Scientist: The target is a bacterial STAS/SEC14 domain-containing protein, possibly just one domain of it. Its sequence is: MMKEELVRIDKSKNRIYLYLEGFMDVDRARKLHDAYKEAISQCTPGFTVVTFAEDYKPGTPEVQELLRKMAKMAEHAGCRKVARVVGKTPLGGMQINRIVKSQATYPSRHFATAEEADAYLDSGEDE

The starting design is a 63-residue minibinder: MSEQDREDLALIRQLERSLRETFRYWARHAGSGDPVELFEPFLEMAAEDSRDLAEYIRERRRQ

This is the structural model for those sequences.
């Protein structure tokens, strides 16, 4: 079950894998926020993030505020760019995208698969 | 109705279902708070999602 795996780090790539699937209550959002903060501390400026959001369901206002703090935290720590895995539907990740764009300037793009997301982050491309 | 129209309507119906599921989840997990304080943020989110989907559909039709 994805609830146990909130955040994963690949230090060799300076990359964080973030799991946002399903409906998230406030307690899980707080745990995710704290795990992300810890993961960022283990990376260096210029880190990249893959966000798994294919089955993400829009969070309540309190959950949204925690996601805003996470986006701000990544911006402050020097996040270079983010790839969100949302599947093929344009509906995936709408809330997350709006939150990130409101809080951060790093590029973020949507992909159908994790393989495409990693390839985007592995490249040196600007957007 | 064109095939593009059918595809676009299917996306609109998918959004409607997602919004209904979301509000039911929020209402169940809101605790004892004021229902109006929950409903107003939901309406705002629904409007934002609807605008985003409309723009996606417009952009696809230009291609």
């Amino acid at each position: 079950m994805m609830k146990e795996e909130l955040v994963r780090i690949d230090k060799s790539k300076n990359r964080i894998y973030l799991y946002l699937e399903g409906f998230m209550d406030v307690d899980r959002a707080r745990k995710l926020h704290d795990a992300y903060k810890e993961a960022i501390s283990q990376c260096t400026p210029g880190f990249t993030v893959v966000t798994f959001a294919e089955d993400y369901k829009p969070g309540t206002p309190e959950v949204q505020e925690l996601l805003r703090k996470m986006a701000k935290m990544a911006e402050h720590a020097g996040c270079r760019k983010v790839a969100r895995v949302v599947g093929k539907t344009p509906l995936g990740g709408m809330q997350i995208n709006r939150i990130v764009k409101s809080q951060a300037t790093y590029p973020s793009r949507h992909f159908a698969t994790a393989e495409e997301a990693d390839a985007y982050l592995d490249s040196g491309e600007d957007e | 109705m064109s095939e593009q129209d059918r595809e676009d309507l299917a996306l609109i119906r998918q959004l409607e279902r997602s919004l209904r599921e979301t509000f039911r989840y929020w209402a169940r997990h809101a605790g004892s708070g004021d229902p109006v304080e929950l409903f107003e943020p939901f309406l705002e989110m629904a409007a934002e999602d609807s605008r985003d989907l409309a723009e996606y559909i417009r952009e696809r039709r230009r291609q």

Where does it sit?

Colleague: Its two helices cover target loop residues Phe23 to Asp25, Lys57 to Thr60 and Thr89, and helical residues Pro61, Gln64, Pro90, Leu91, Met94, Gln95 and Arg98. All structures and effects on binding here are computed predictions, not measurements.

Scientist: Each step mutates the template, the best design so far. Mutations are always in the binder, and the partners we name are the target's. What about p.Glu21Ala with p.Tyr25Phe? Both helix 1 residues lie against Phe23, and Glu21 forms a salt bridge with Lys57.

Colleague: Predicted affinity holds steady, so the template stays. Ala21 keeps Phe23 but loses the bridge, while Phe25 touches Phe23, Met24 and Asp25. Neither the charge nor the hydroxyl seems essential.

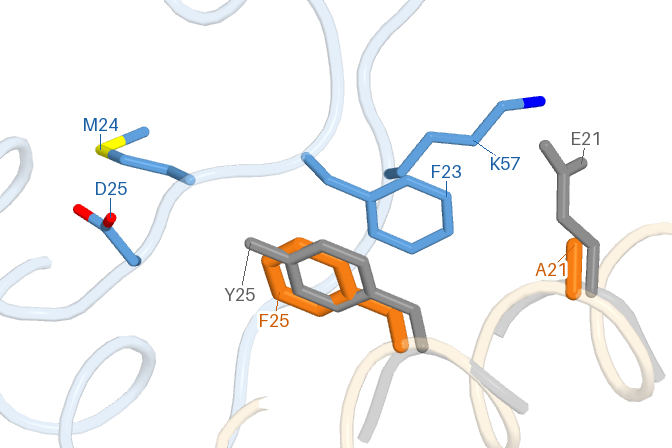
Mutations p.Tyr25Phe and p.Glu21Ala near Phe23, Met24, Asp25 and Lys57, with old side chains gray, new ones orange and target residues blue. Throughout, dashed lines are the polar contacts of just the one model drawn; the description keeps to bonds found in a majority of the models.

Scientist: And p.Leu11Val with p.Leu38Val? Leu11 in helix 1 rests on Pro90, and Leu38 in helix 2 grazes Pro61.

Colleague: That comes out far behind in the prediction, with no reliable placement on the target. Valine is shorter and less suited to helices, so either mutation could cost packing or stability.

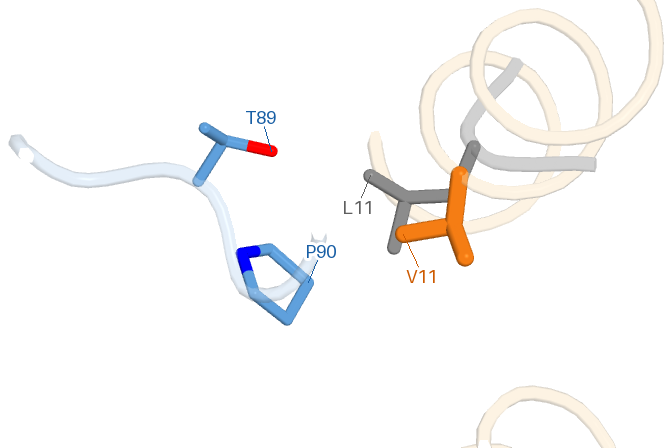
The p.Leu11Val variant laid onto the template's pose, near Thr89 and Pro90.

Scientist: What of p.Glu21Ile with p.Asp52Ser? Glu21 meets Phe23 and Lys57, while Asp52, in helix 2, touches Met94 and pairs with Arg98.

Colleague: It ranks about level and isn't kept. Ile21 retains Phe23, and Ser52 only brushes Met94. Both salt bridges go, as does binder Trp26's hydrogen bond to Pro58, but Gln14 gains one to Thr89, and Met45 and Asp49 lean on Arg98, perhaps compensating.

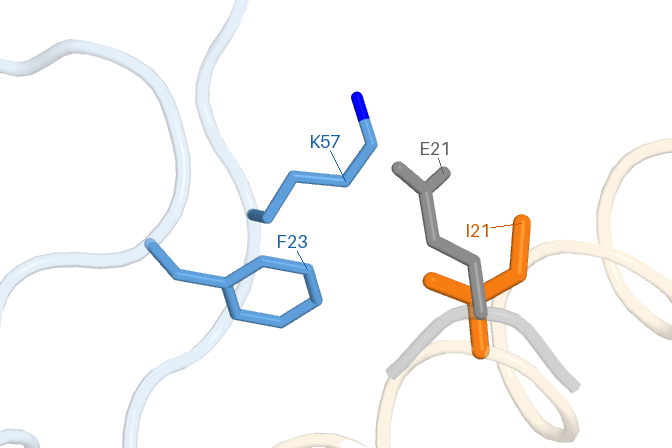
Mutation p.Glu21Ile beside Phe23 and Lys57.

Scientist: Take p.Thr22Gly with p.Tyr25Lys. In helix 1, Thr22 contacts Pro58 and Tyr25 contacts Phe23.

Colleague: Predicted affinity falls, and the binder's position becomes uncertain. Glycine may loosen the helix, and lysine replaces an aromatic ring with a flexible, charged chain. Either could be responsible.

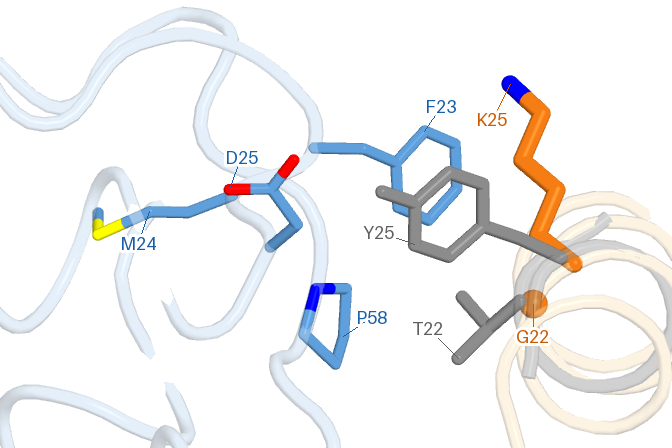
Mutations p.Tyr25Lys and p.Thr22Gly laid onto the template's pose, near Phe23, Met24, Asp25 and Pro58.

Scientist: How about p.Tyr25Phe with p.Trp26Leu? Next to Tyr25's contact with Phe23, Trp26 covers Gly59, Thr60 and Pro61 and hydrogen-bonds to the Pro58 backbone.

Colleague: The variant ranks far lower and has no dependable pose. Phe25 is tolerated in the first step, so suspicion falls on Leu26, which has neither tryptophan's broad ring nor its hydrogen-bond donor.

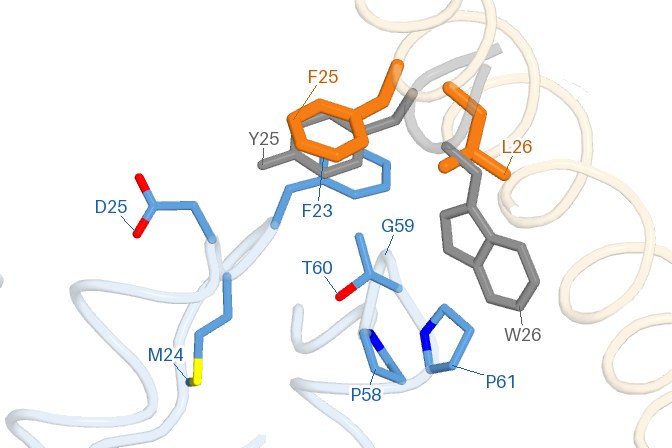
Mutations p.Trp26Leu and p.Tyr25Phe near Phe23 to Asp25 and Pro58 to Pro61.

Scientist: In helix 2, Asp49 touches Met94 and pairs with Arg98, and Tyr56 lies on Pro90. What do p.Asp49Thr and p.Tyr56Met do?

Colleague: Predicted affinity decreases. Thr49 just grazes Met94, and Met56 finds no lasting partner. A salt bridge and a ring against proline vanish together, so I can't divide the blame.

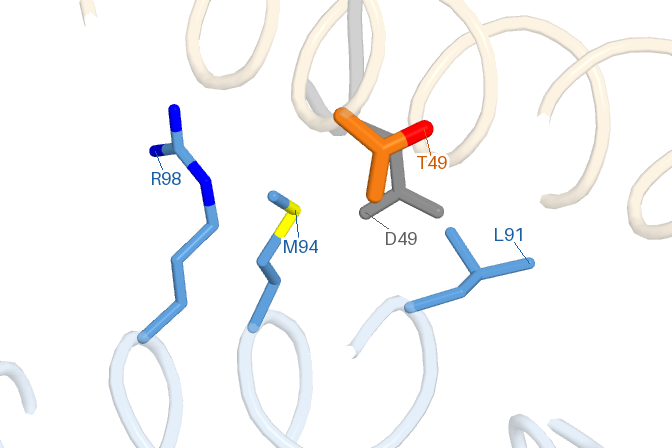
Mutation p.Asp49Thr near Leu91, Met94 and Arg98.

Scientist: And p.Ser32Asp with p.Glu48Asp? Ser32, in the binder's loop, has no steady partner; Glu48, in helix 2, forms a salt bridge with Arg98.

Colleague: This comes out ahead in the prediction and becomes the template. Asp48 keeps the bridge, and Asp32 stays off the target. Binder Gln14 shifts from Leu91 to Thr89, Glu21 settles against Lys57, and Asp49 reaches Leu91. The shorter acid might hold Arg98 with less flexibility, though Asp32 could also help the loop.

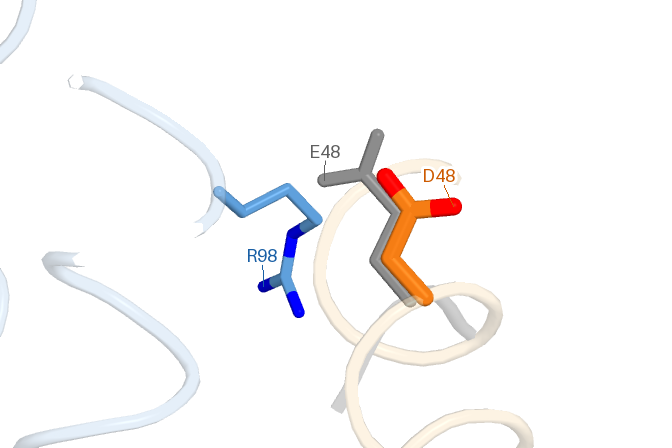
Mutation p.Glu48Asp beside Arg98.

Scientist: What happens with p.Leu11Arg and p.Thr22Trp? The old residues sit on Pro90 and Pro58, respectively.

Colleague: Predicted affinity falls sharply, and no convincing pose remains. Arginine brings charge to a nonpolar contact, and tryptophan may be too large for threonine's space.

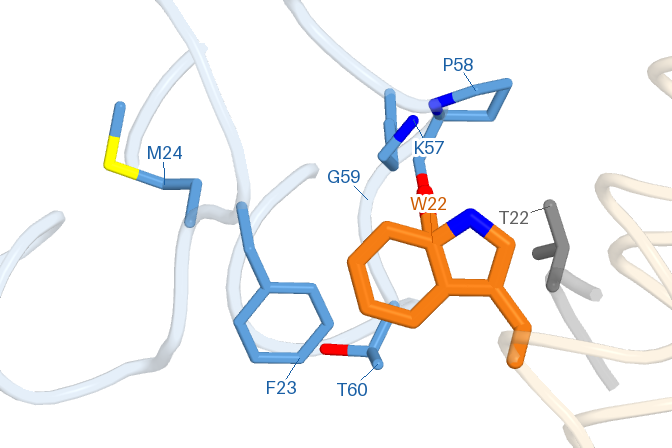
Mutation p.Thr22Trp near Phe23, Met24 and Lys57 to Thr60.

Scientist: Consider p.Leu38Val with p.Asp49Phe. Leu38 now rests on Pro61; Asp49 touches Leu91, hydrogen-bonds to Gln95 and pairs with Arg98.

Colleague: The ranking hardly moves, and the template stands. Val38 loses Pro61, while Phe49 lies against Pro58, Gln95 and Arg98. Binder Asp48 also loses its bridge, so new packing may offset lost polar bonds. Val38 being tolerated here points toward Val11 as the trouble in the second step.

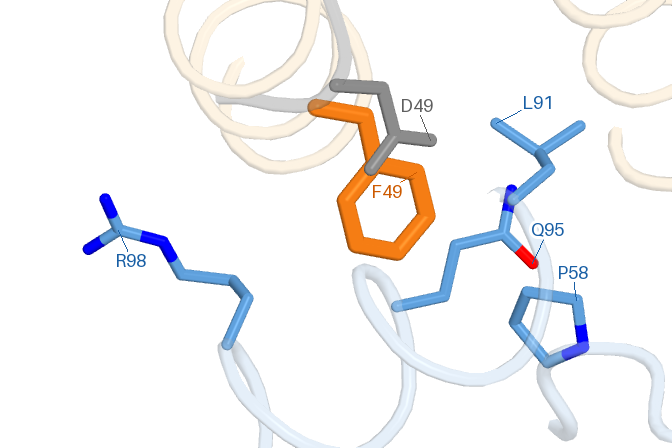
Mutation p.Asp49Phe among Pro58, Leu91, Gln95 and Arg98.

Scientist: And p.Glu21Val with p.Tyr25Trp? Both old residues touch Phe23, and Glu21 also pairs with Lys57.

Colleague: There's no real change in predicted affinity, so neither is kept. Both new residues hold Phe23, though binder Thr22 slips off Pro58. Again the Lys57 bridge looks dispensable, and another aromatic fits at 25.

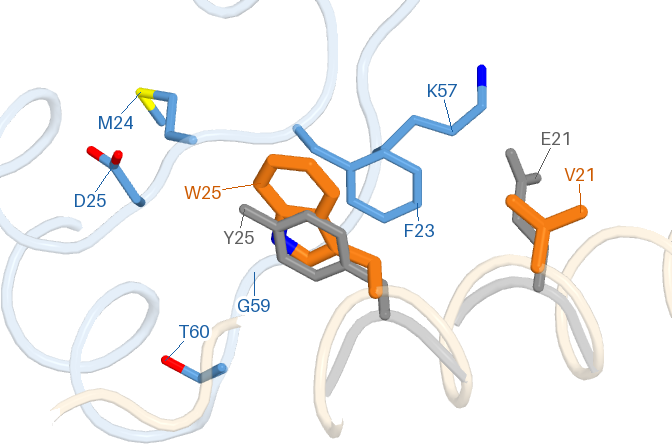
Mutations p.Tyr25Trp and p.Glu21Val near Phe23 to Asp25, Lys57, Gly59 and Thr60.

Scientist: What about p.His29Asn with p.Gly33Leu? His29, late in helix 1, skims Thr60, and Gly33 in the loop has no stable target contact.

Colleague: The pair ranks higher, and both enter the template. Asn29 still only skims Thr60, and Leu33 has no steady partner either. The contacts don't explain the gain.

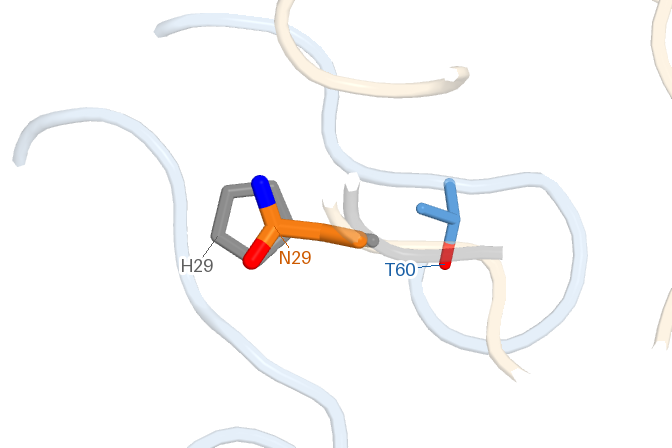
Mutation p.His29Asn beside Thr60.

Scientist: In helix 2, Pro41 lies on Pro61 and Met45 on Pro58. How do p.Pro41Ala and p.Met45Phe fare?

Colleague: Predicted affinity rises, making this the new template. Ala41 only grazes Pro61, but Phe45 spans Pro58, Gln64 and Gln95. Binder Gln14 now hydrogen-bonds to Thr89, Tyr25 reaches Thr60, and Leu53 meets Met94. The ring plausibly fills the space better, while removing proline may steady the helix.

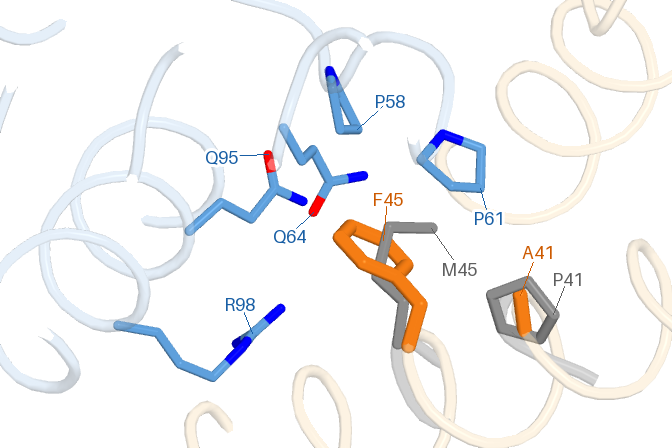
Mutations p.Met45Phe and p.Pro41Ala near Pro58, Pro61, Gln64, Gln95 and Arg98.

Scientist: Then p.Gln14Lys with p.Ala46Gly? Gln14, in helix 1, has that bond to Thr89; Ala46, in helix 2, has no regular partner.

Colleague: It comes out behind in the prediction. Lys14 loses the bond and merely brushes Thr89 and Leu91, and binder Tyr25 leaves Thr60. Gly46 makes no contact but may weaken its helix, so either mutation could matter.

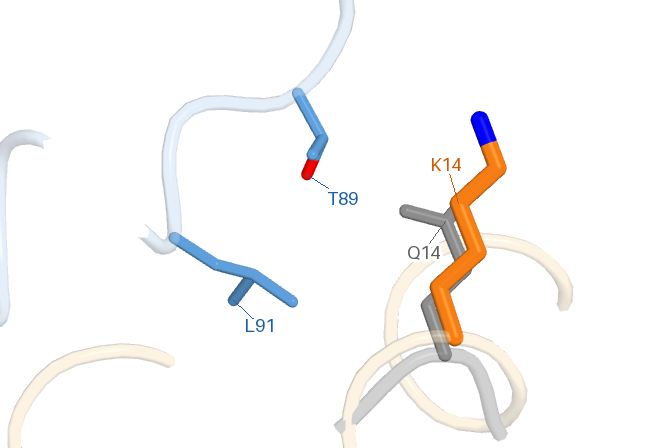
Mutation p.Gln14Lys near Thr89 and Leu91.

Scientist: And p.Ser18Gln with p.Phe39Leu? Ser18, in helix 1, lightly touches Leu91 and Gln95, while Phe39, in helix 2, stays off the target.

Colleague: They rank alongside the template, which remains. Gln18 is long enough to lie on Leu91 and hydrogen-bond to Gln95, and Leu39 makes no contact. An added bond needn't raise predicted affinity, perhaps because polar groups must give up water to form it.

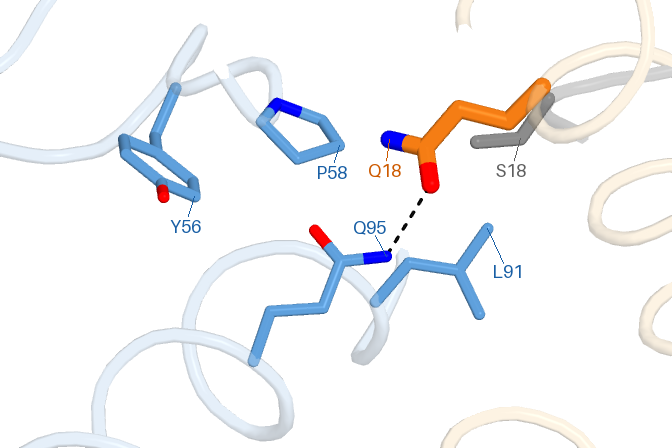
Mutation p.Ser18Gln near Pro58, Leu91 and Gln95.

Scientist: What of p.Tyr25Trp with p.Phe45Gly? Tyr25 covers Phe23 and Thr60, and Phe45 covers Pro58, Gln64 and Gln95.

Colleague: Here predicted affinity decreases. Trp25 touches Phe23 and Asp25, but Gly45 has only a faint contact with Arg98. Since Trp25 is tolerated earlier, losing the ring at 45 is the likelier cause.

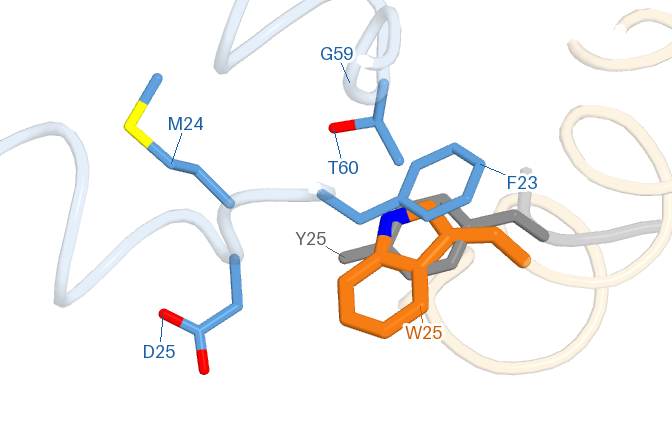
Mutation p.Tyr25Trp near Phe23 to Asp25, Gly59 and Thr60.

Scientist: How about p.Ala30Leu with p.Leu53Trp? Ala30, in the loop, grazes Thr60, and Leu53, in helix 2, rests on Met94.

Colleague: The prediction is about even, so the template is unchanged. Leu30 loses Thr60, while Trp53 spreads over Pro90, Leu91 and Met94. Binder Leu11 loses Pro90, Tyr25 loses Thr60, and Asp48 loses its bridge, so the larger ring may just trade contacts.

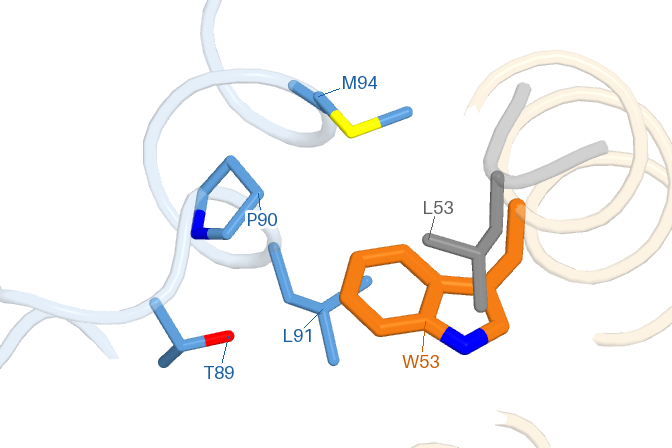
Mutation p.Leu53Trp near Thr89, Pro90, Leu91 and Met94.

Scientist: And p.Ser18Glu with p.Tyr25Lys? Ser18 brushes Leu91 and Gln95; Tyr25 lies on Phe23 and Thr60.

Colleague: That design ranks lower. Glu18 only grazes Leu91, and Lys25 keeps Phe23 but not Thr60. Binder Gln14 loses its hydrogen bond, and Glu21 its packing. Both Lys25 variants fall behind, suggesting a preference for a ring, though an acid beside nonpolar Leu91 may also cost something.

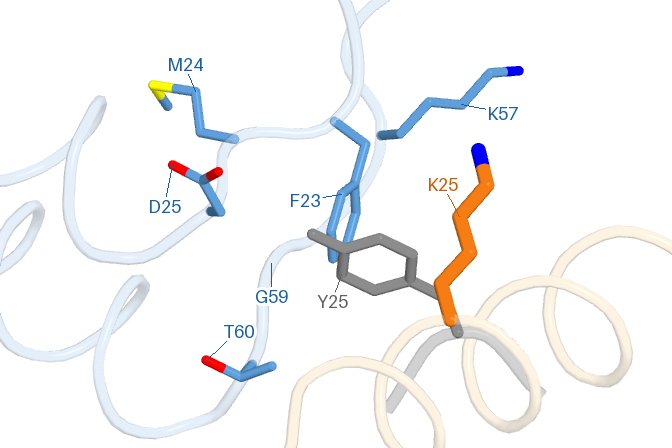
Mutation p.Tyr25Lys near Phe23 to Asp25, Lys57, Gly59 and Thr60.

Scientist: Consider p.Trp26Glu with p.Asn29Ser. Trp26 covers Gly59 to Pro61 and hydrogen-bonds to the Pro58 and Gly59 backbone. Asn29 skims Thr60.

Colleague: Predicted affinity falls steeply, leaving no trustworthy pose. Glutamate can neither donate a hydrogen bond to backbone carbonyls nor cover the loop with a ring. As with Leu26, tryptophan's loss is the probable cause.

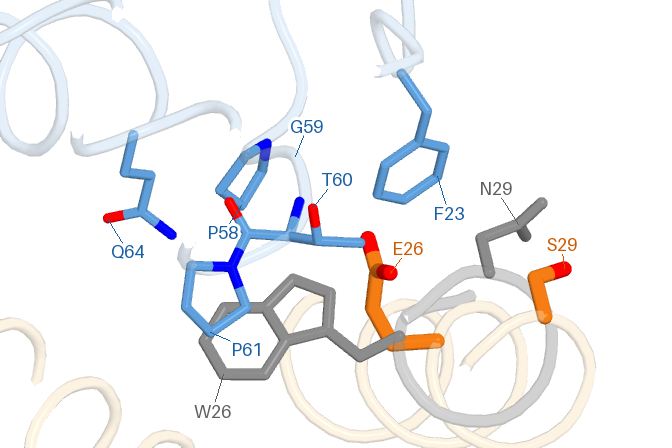
Mutations p.Trp26Glu and p.Asn29Ser laid onto the template's pose, near Phe23, Pro58 to Pro61 and Gln64.

Scientist: What about p.Thr22Ile with p.Asn29His? Thr22 sits on Pro58, and Asn29 has its light contact with Thr60.

Colleague: The variant comes out behind in the prediction. Ile22 keeps Pro58 and adds Phe23, His29 still skims Thr60, and binder Asp52 loses Met94. The contacts give no clear reason, though restoring histidine may undo part of the earlier gain.

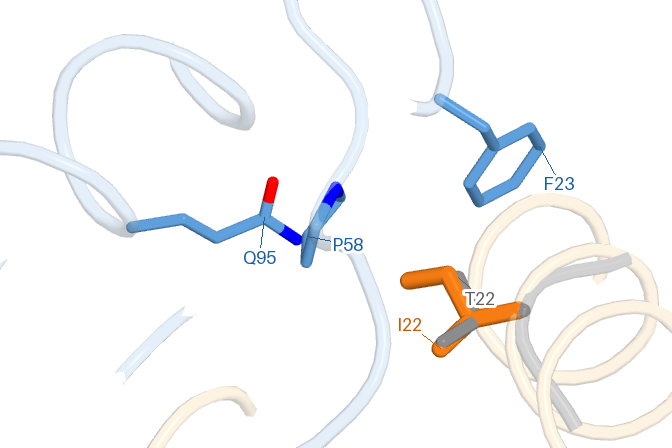
Mutation p.Thr22Ile near Phe23, Pro58 and Gln95.

Scientist: Which design is best overall?

Colleague: The template carrying p.His29Asn, p.Ser32Asp, p.Gly33Leu, p.Pro41Ala, p.Met45Phe and p.Glu48Asp. It ranks far higher than the start, with a confidently predicted interface. Its sequence is: MSEQDREDLALIRQLERSLRETFRYWARNAGDLDPVELFEAFLEFAADDSRDLAEYIRERRRQ

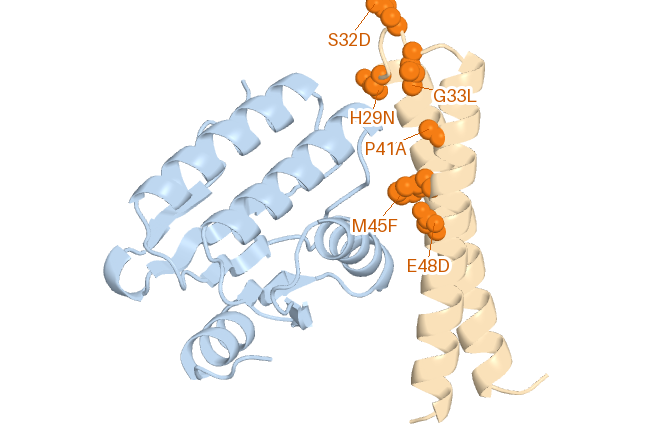
The final complex, with the target pale blue, the binder pale orange and side chains that differ from the start as orange spheres.

Scientist: So what does this target want from a binder?

Colleague: The predictions favor aromatic cover around its Pro58 to Pro61 stretch: binder Trp26 bonding to the backbone, Phe45 spanning Pro58, Gln64 and Gln95, and a ring at 25 against Phe23. The target's Pro90, Leu91 and Met94 take nonpolar packing from Leu11, Leu15, Leu53 and Tyr56, with Gln14 bonding to nearby Thr89. Binder Asp48, Asp49 and Asp52 surround Arg98, although individual salt bridges appear negotiable, as does Glu21's with Lys57.

The predictions also favor keeping Thr22 on Pro58. They argue against replacing Trp26, shortening or charging Leu11, putting lysine at 14 or 25, and introducing glycine into the helices. Because the mutations come in pairs, each of these preferences is an inference.